# Antibody design against ribosomal-protein-alanine N-acetyltransferase

The target is ribosomal-protein-alanine N-acetyltransferase from Pseudovibrio sp. Tun.PSC04-5.I4.

Target sequence: MATIPIPQTVHIHELAESDAIDLLKFERANKSFFEKWVPARTEDYFELESLKEIIRELVMDEDHFFLVRNEEYQLIGRINLRAAGASTDGGAELGYRIGEAFGGKGFAKASTLALIQHLKAEGGPSSLIAFAAVNNPASSSVLKACGFQQDATGTKSVQLNDQTLTLHKYTRLLEA

Starting antibody Fv, numbered sequentially along each chain: VH: EVQLLESGGDLIQPGGSLRLSCAASGVTSSFLQTSWVRQAPGKGLEWVSIIYASGKIYYADSVKGRFTISRDNSKNTLYLQMHSLRAEDTAVYYCARYLYSRYKIVWGKGTTVTVSS VL: DIVMTQSPSFLSASVGDRVTITCRASQGIKNHLAWYQQKPGKAPKLLIQAAAIFQSGVPSRFSGSGSGTEFTLTISSLQPEDFATYYCQQYDSSPYTFGQGTKVEIK

Here is the predicted structure of the unmutated complex.
């Protein structure tokens, strides 16, 4: 019976300075894991008082920063939403990270769906875009399960650690 | 969008002093991780100084004791106070700010300092 | 201080050529390396961060690779607007030093 899928419930909220202690613990615990795929943070990001100042900057940014918590209110992930503009062809770009200890448990899908519901309720952007590496089918599967469709015209390549990664663009319309 | 604008560059004699300013728009009033970088005519980029979110400050050896970086949160402005200027300080001075939201460095347009007798 | 050494310092090439610029750090810097393009009279423009991550609006013919101490910037098919000076910069530890630059000139 342990193999039966259990729907995941998550709480999503915007980042606030009061989250600094939790965010610091989360980022320290996942530093090496996240650095495999995203630019490393500078040293001051991992110091509490500096992180509080950084959060104040992020709260006033045009981009939106969300935290994801499980039913026990543990911080399990974060979602960034890059503001829509000419460089995003009018869609807001979604990026998420799930803590290593919470991977493979349906949290990525649950978090993405919760964000979409939040954006529809708040009158967010008209569409979302996201990128997934071809060699990471779990990521593209999450996006498809959340109603994204692949945009064949949006394929791009990046170099990471002597490998060329092909990224597929995914889009989803949000009907306001 | 974050934009940076330097000012205060001028023509000055050796031994003189100048104060450069970098004004930011489109971001909070605090200058968190921000650098001064200079480029002499026809030469490469040279890092000059940095201030971190923590308030820690570092200087290149070529400017230690003569230059002081500071910030004024009430004016959303970063400063570089320069003393005992030398001919080799002649350069375009850029401020460059790290934006934590997108892991990128935004550069200003630069301000020109010319030290000549 | 971490010394960043670029090679070559000058590179003469024709439109359509594949060019490669290397950058070596005097100690390990993980992937904390950025590449800049600078045209005369302009501020440097960030091309690639974290050794390989493209910035918005950067043509796909640019690519970066490497980690640790050795890094490369490659332009797969040189275009007329790519004749410029290229710099690497490490941001692993202060001071965030630059390579001396590589000027790419028309042959």
């Amino acid at each position: 019976m342990a193999t039966i899928p259990i729907p995941q419930t998550v709480h999503i909220h915007e980042l606030a300075e009061s989250d600094a202690i939790d965010l610091l613990k989360f980022e320290r615990a996942n530093k090496s894991f996240f650095e495999k795929w995203v630019p490393a943070r500078t040293e001051d990001y991992f110091e509490l008082e500096s992180l509080k100042e950084i959060i104040r900057e992020l709260v006033m940014d045009e981009d939106h920063f969300f935290l994801v918590r499980n039913e026990e209110y543990q911080l399990i992930g974060r979602i960034n939403l890059r503001a829509a503009g000419a460089s995003t062809d009018g869609g807001a770009e979604l990026g998420y990270r799930i803590g290593e200890a919470f991977g493979g448990k349906g949290f990525a899908k649950a978090s993405t769906l919760a964000l979409i519901q939040h954006l529809k309720a708040e009158g967010g952007p008209s569409s979302l875009i996201a990128f997934a590496a071809v060699n990471n089918p779990a990521s593209s599967s999450v996006l498809k399960a959340c109603g994204f469709q692949q945009d064949a015209t949006g394929t791009k390549s990046v170099q990471l650690n002597d490998q060329t990664l092909t990224l597929h663009k995914y889009t989803r319309l949000l009907e306001a | 969008e974050v934009q940076l604008l330097e000012s205060g560059g001028d023509l000055i004699q050796p031994g003189g002093s100048l104060r450069l300013s970098c004004a930011a728009s489109g971001v909070t009033s605090s200058f968190l991780q921000t650098s001064w970088v200079r480029q002499a005519p026809g030469k490469g980029l040279e890092w000059v100084s940095i201030i971190y979110a923590s308030g820690k400050i570092y200087y290149a050896d070529s400017v230690k004791g003569r230059f002081t970086i500071s910030r004024d949160n009430s004016k959303n402005t970063l400063y570089l106070q320069m003393h005992s200027l030398r001919a080799e300080d002649t350069a375009v001075y850029y401020c460059a700010r790290y934006l934590y939201s997108r892991y990128k460095i935004v550069w200003g347009k630069g301000t020109t300092v010319t030290v000549s007798s | 201080d971490i010394v960043m050494t670029q090679s070559p310092s000058f590179l003469s090439a024709s439109v359509g050529d594949r060019v490669t610029i290397t950058c070596r750090a005097s100690q390990g810097i993980k992937n904390h390396l950025a590449w800049y393009q600078q045209k005369p009279g302009k501020a440097p423009k960030l091309l690639i961060q974290a050794a390989a991550i493209f910035q918005s609006g950067v043509p796909s013919r640019f690519s970066g690779s490497g980690s640790g101490t050795e890094f490369t910037l490659t332009i797969s098919s040189l275009q007329p607007e790519d004749f410029a000076t290229y710099y690497c910069q490490q941001y692993d530890s202060s001071p965030y030093t630059f390579g001396q630059g590589t000027k790419v000139e028309i042959k």

All structures and outcomes here are computed predictions, not measurements.

## Trial 1

What does heavy Tyr52→Arg/Arg102→Tyr do to the starting design?

Result: Predicted binding is far weaker, and the starting antibody remains the working design. Heavy Tyr52 in CDR-H2 rests against target Asp44, while Arg102 in CDR-H3 forms a salt bridge with target Asp63. Tyrosine cannot supply that charge, but the variant has no reliable pose to show which change matters.

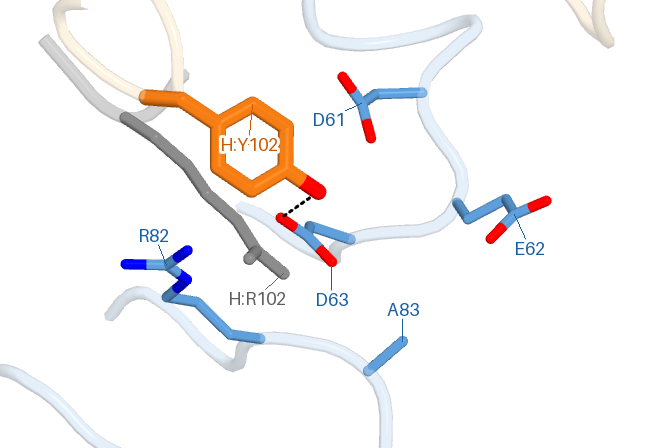
Heavy Arg102→Tyr near target Asp63 and Arg82, with the old side chain gray, the new orange and target residues blue. These views use one predicted model apiece and draw its polar contacts as dashes; the text counts only contacts that most of the models share.

## Trial 2

What follows from heavy Tyr100→Asp/Tyr103→Phe in CDR-H3?

Result: Predicted affinity falls sharply, and no dependable complex emerges. Heavy Tyr100 packs against target Asp44 and Ile54, so aspartate would put negative charge beside an acid and a hydrophobic residue. Phenylalanine lacks the hydroxyl that likely lets heavy Tyr103 hydrogen-bond to target Arg41 and Arg97.

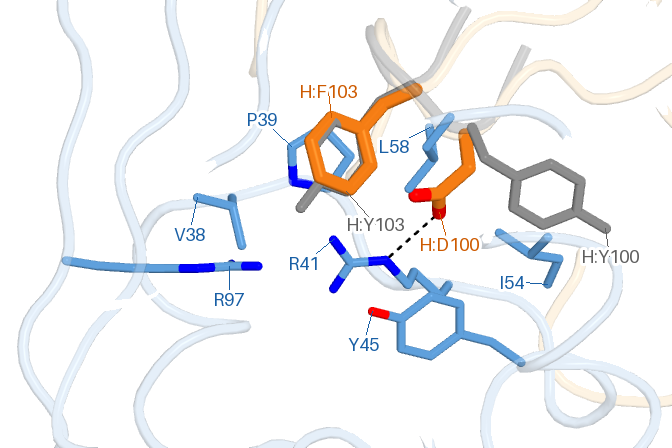
Heavy Tyr100→Asp/Tyr103→Phe with target Arg41, Ile54 and Arg97.

## Trial 3

How does heavy Thr28→Leu/Leu32→Phe/Leu99→Asp/Tyr100→His fare?

Result: This is a much poorer predicted binder, with uncertain placement. Heavy Thr28 only grazes target Met60, but Leu32 in CDR-H1 lies against the target helix at Glu53, Ile54 and Glu57. Phenylalanine may crowd that helix, heavy Asp99 may repel Glu57, and His100 offers a smaller ring.

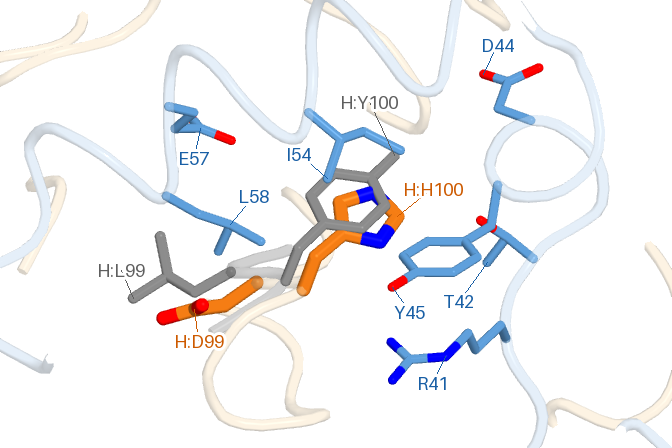
Heavy Leu99→Asp/Tyr100→His with target Asp44, Ile54 and Glu57.

## Trial 4

What happens with heavy Thr28→Val/Arg102→Glu/Tyr103→Leu and light Phe54→His?

Result: Predicted binding is weaker. Heavy Glu102 gives up the salt bridge to target Asp63, and heavy Leu103 still touches target Pro39 but loses the hydrogen bonds to both arginines. Heavy Val28 makes no lasting contact. The polar losses probably outweigh light His54's closer packing against target Gln159.

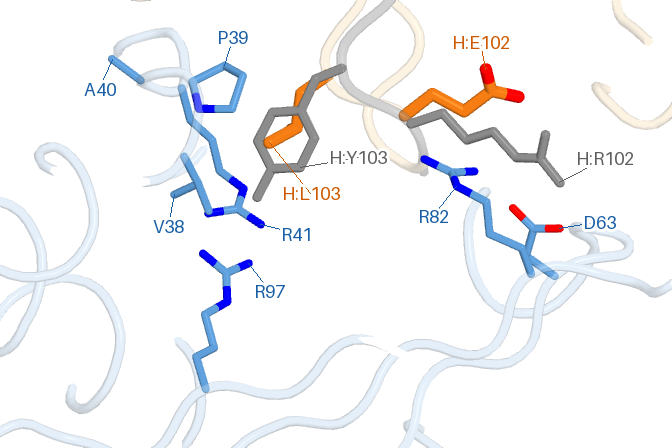
Heavy Arg102→Glu/Tyr103→Leu with target Pro39, Arg41 and Asp63.

## Trial 5

What comes of heavy Gln33→Tyr/Tyr52→Arg/Ser54→Val and light Ala52→Gly?

Result: Predicted affinity rises, making this the working design. Heavy Arg52 replaces packing against target Asp44 with a salt bridge, which casts suspicion on Arg102→Tyr in trial 1. Heavy Val54 trades a backbone hydrogen bond to target Ser50 for one to Glu53 and leans on Glu49. Heavy Tyr33 still touches target Thr42, without glutamine's hydrogen bond.

In CDR-L2, light Gly52 and Ile53 now bond backbone to backbone with target Gln159, perhaps because removing a methyl lets the loop approach that strand. No single change can be credited.

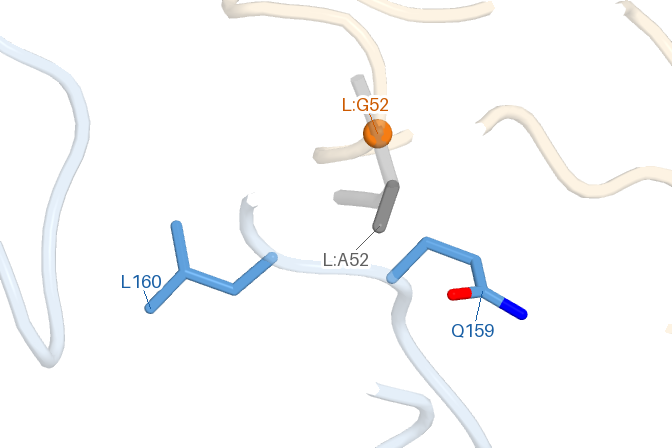
Light Ala52→Gly with target Gln159 and Leu160.

## Trial 6

What is the effect of heavy Arg97→Lys and light Ala50→Trp?

Result: The variant is a poorer predicted binder. Heavy Lys97 keeps the salt bridge to target Glu57, and light Trp50 still meets target Pro39, so these contacts do not explain the decline. The bulky ring may shift the antibody, since heavy Tyr33 moves from target Thr42 to Asp44.

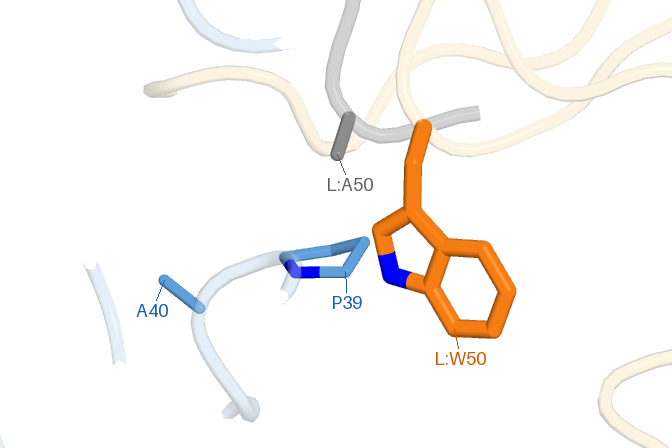
Light Ala50→Trp with target Pro39 and Ala40.

## Trial 7

How does the working design respond to heavy Tyr33→Leu/Tyr103→Glu?

Result: Predicted binding is stronger, and both changes carry forward. Heavy Glu103 exchanges tyrosine's packing and hydrogen bonds for a salt bridge with target Arg41, plausibly a better match for this basic spot. Heavy Leu33 lets go of target Thr42, while light Asn31 and His32 gain hydrogen bonds to the backbone of target Ala40.

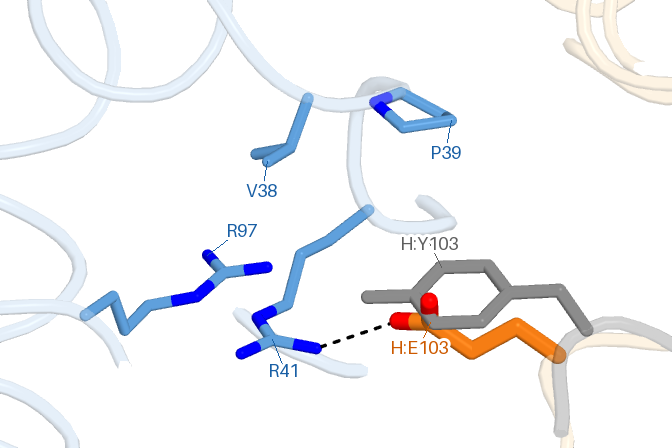
Heavy Tyr103→Glu with target Arg41 and Arg97.

## Trial 8

Where do heavy Tyr100→Leu and light His32→Met lead?

Result: Predicted affinity drops steeply, leaving no trustworthy pose. Heavy Tyr100 now packs against target Tyr45 and Ile54, a surface leucine may cover poorly. In CDR-L1, methionine cannot reproduce light His32's hydrogen bonds to the backbone of target Ala40 and Arg41.

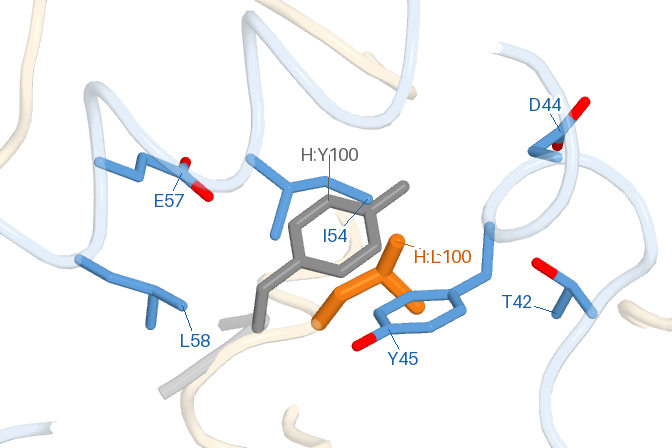
Heavy Tyr100→Leu with target Tyr45 and Ile54.

## Trial 9

What about heavy Tyr100→Gly and light Gly52→Asn?

Result: Predicted binding is much weaker, and the complex is not reliably modelled. Glycine removes the heavy-chain ring altogether and may loosen CDR-H3. Asparagine adds bulk where the light-chain backbone meets target Gln159.

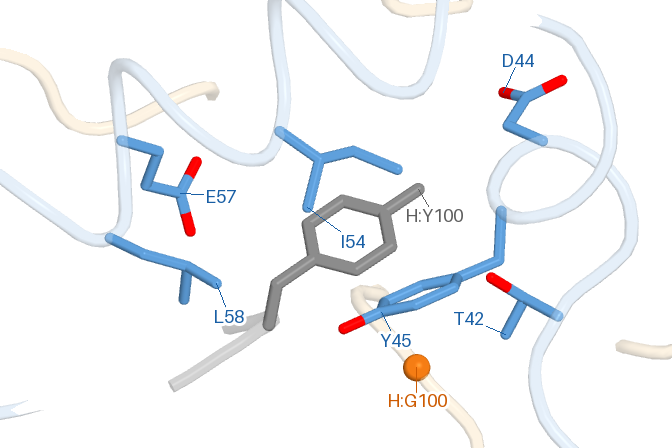
Heavy Tyr100→Gly, laid onto the earlier design's pose, with target Tyr45 and Ile54.

## Trial 10

What do heavy Ser101→Arg and light Gly52→Thr bring?

Result: They give a far poorer predicted binder with no settled pose. Heavy Ser101 hydrogen-bonds to target Asp61 and nestles against Phe65, where arginine may be too large despite its suitable charge. Branched threonine could also obstruct the light chain's approach to target Gln159.

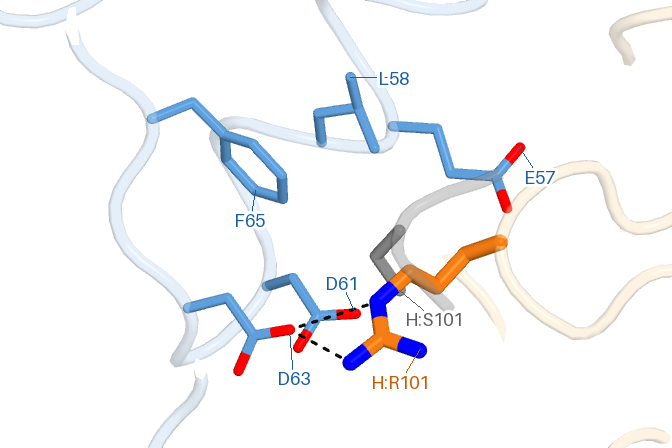
Heavy Ser101→Arg with target Asp61 and Phe65.

## Trial 11

How do heavy Leu32→Val/Tyr100→Val/Ser101→Pro and light Gly52→Ser perform?

Result: Predicted affinity falls a long way, and the binding position is unclear. Both valines shorten side chains that reach target Ile54, proline cannot donate a hydrogen bond to target Asp61, and serine may crowd target Gln159. Any of these could contribute.

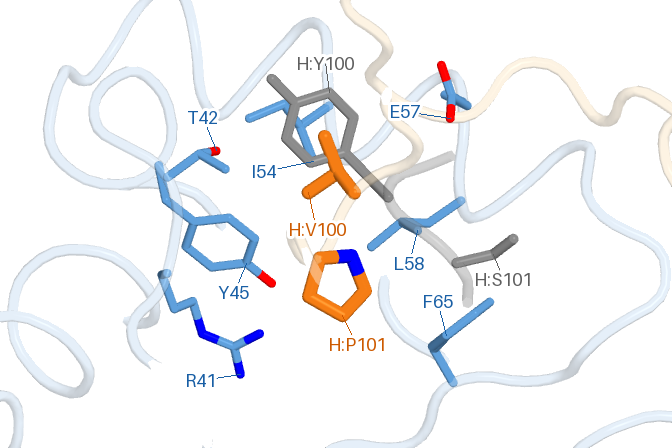
Heavy Tyr100→Val/Ser101→Pro, laid onto the earlier design's pose, with target Ile54 and Phe65.

## Trial 12

What does light Asn31→Arg/Ala50→Leu do?

Result: Predicted binding is far weaker. Light Asn31 touches target Pro39 and hydrogen-bonds to the Ala40 backbone, whereas arginine reaches to target Asn161 instead. Light Leu50 loses alanine's contact with Pro39. Short side chains seem better suited to holding this target loop.

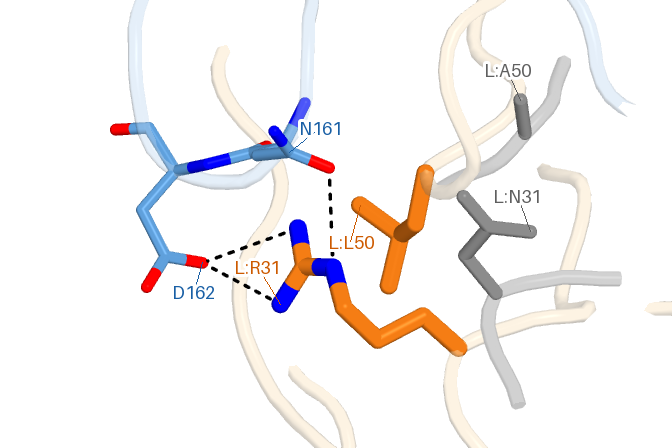
Light Asn31→Arg/Ala50→Leu with target Asn161 and Asp162, the old binder laid onto the new pose.

## Trial 13

What follows from heavy Tyr100→Ser/Ser101→Asp and light His32→Phe/Ala50→Arg?

Result: The variant is a much poorer predicted binder and cannot be placed with confidence. Heavy position 100 loses its ring, and Asp101 may repel target Asp61. Light Phe32 cannot make histidine's hydrogen bonds, and Arg50 may crowd target Pro39.

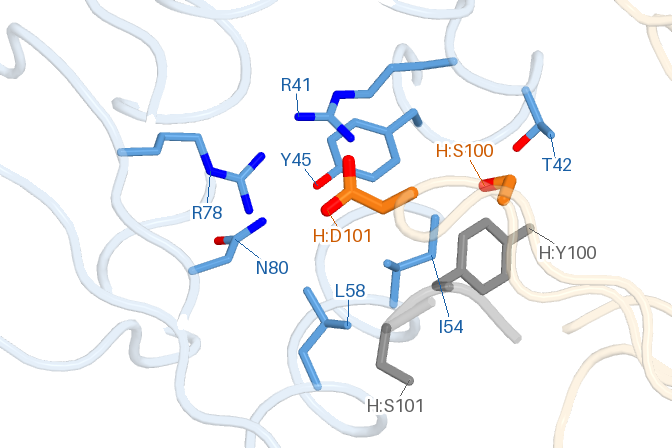
Heavy Tyr100→Ser/Ser101→Asp, laid onto the earlier design's pose, with target Tyr45, Ile54 and Leu58.

## Trial 14

What happens with heavy Ala53→Pro and light His32→Leu?

Result: Predicted affinity rises, and this becomes the working design. Heavy Pro53 keeps alanine's contacts with target Asp44 and Ser50 and may stiffen CDR-H2. Light Leu32 still packs against target Ala40, so histidine's hydrogen bonds appear dispensable, pointing toward the other changes in trials 8 and 13. Heavy Ser101 gains contacts with target Glu57 and Leu58, although heavy Arg97 loses its salt bridge.

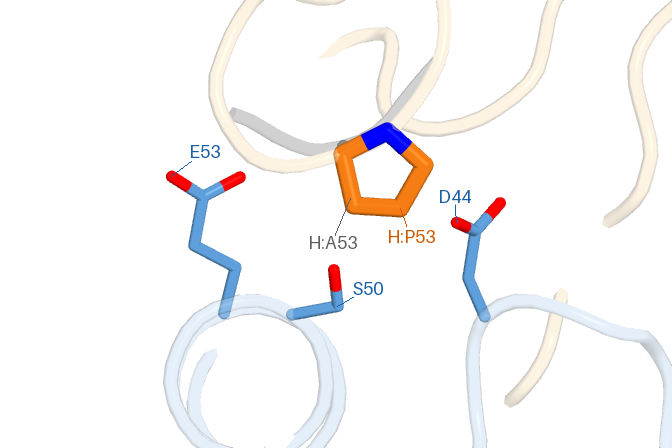
Heavy Ala53→Pro with target Asp44, Ser50 and Glu53.

## Trial 15

How does light Phe54→Leu/Ser94→Thr compare?

Result: Predicted binding is about the same, so the working design stays. In CDR-L3, light Thr94 keeps serine's hydrogen bonds to target Glu43, as expected with the hydroxyl preserved. Light Leu54 gives up only a marginal contact with target Ser157.

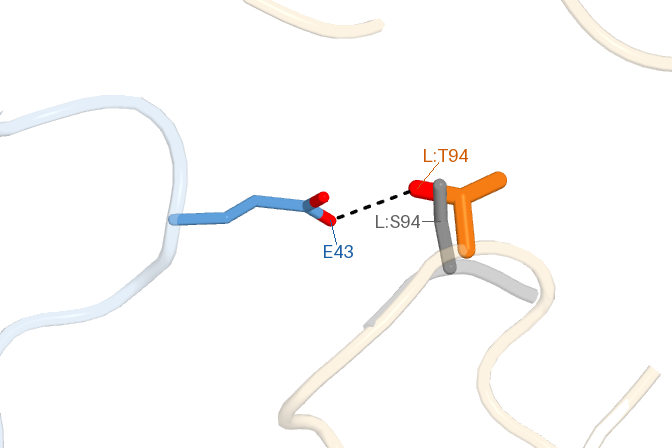
Light Ser94→Thr with target Glu43.

## Trial 16

What comes of heavy Thr34→Ala/Ile105→Phe?

Result: Predicted affinity is essentially unchanged, and the changes are not kept. Neither position contacts the target consistently, before or after, although heavy Ser101 and Arg102 lose some contacts nearby.

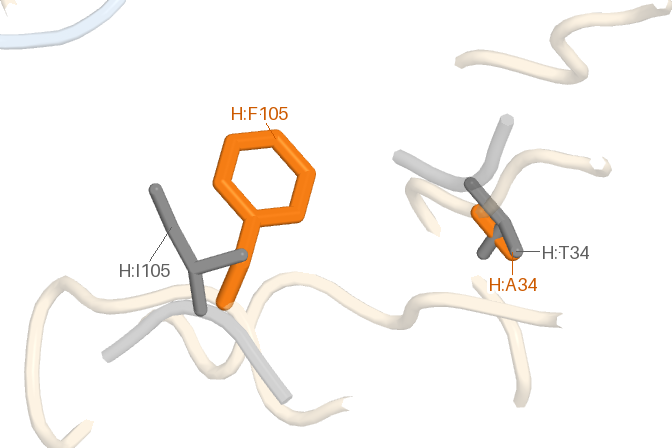
Heavy Thr34→Ala/Ile105→Phe, with no target residue close enough to draw.

## Trial 17

What is the effect of heavy Phe31→Leu/Thr34→Ala?

Result: This is a comparable predicted binder, and the working design stands. Neither CDR-H1 position engages the target directly. Heavy Ser30 and Arg97 gain bonds to target Glu57 while heavy Ser29 and Ser101 lose contact with it, shifts that may cancel.

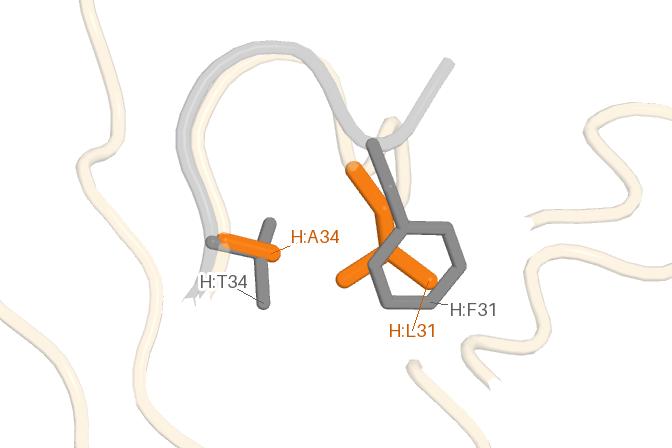
Heavy Phe31→Leu/Thr34→Ala, with no target residue close enough to draw.

## What the target wants

The best design comes from trial 14, and its predicted binding is far stronger than at the start. It carries heavy Gln33→Leu/Tyr52→Arg/Ala53→Pro/Ser54→Val/Tyr103→Glu and light His32→Leu/Ala52→Gly.

Final sequence: VH: EVQLLESGGDLIQPGGSLRLSCAASGVTSSFLLTSWVRQAPGKGLEWVSIIRPVGKIYYADSVKGRFTISRDNSKNTLYLQMHSLRAEDTAVYYCARYLYSREKIVWGKGTTVTVSS VL: DIVMTQSPSFLSASVGDRVTITCRASQGIKNLLAWYQQKPGKAPKLLIQAAGIFQSGVPSRFSGSGSGTEFTLTISSLQPEDFATYYCQQYDSSPYTFGQGTKVEIK

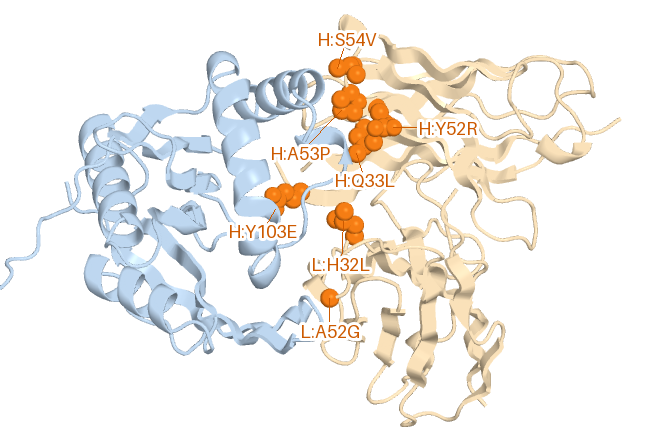
The final complex, target pale blue and binder pale orange, with side chains that differ from the start as orange spheres.

The predictions favor matched charges: heavy Arg52 against target Glu43 and Asp44, heavy Arg102 against target Asp61 and Glu62, and heavy Glu103 against target Arg41. They also favor heavy Leu32 and aromatic Tyr100 packed on target Ile54, compact Pro53 and Val54 near that same helix, and a small, polar Ser101 beside target Asp61 and Phe65.

On the light chain, they favor Asn31, Leu32 and a small Ala50 along target Pro39 and Ala40, Gly52 against the Gln159 backbone, and a hydroxyl at position 94 for target Glu43.

They disfavor replacing heavy Tyr100 or Ser101, removing the positive charge at heavy 102, and enlarging light Ala50 or Gly52. Because every trial combines changes, these preferences for individual positions remain inferences.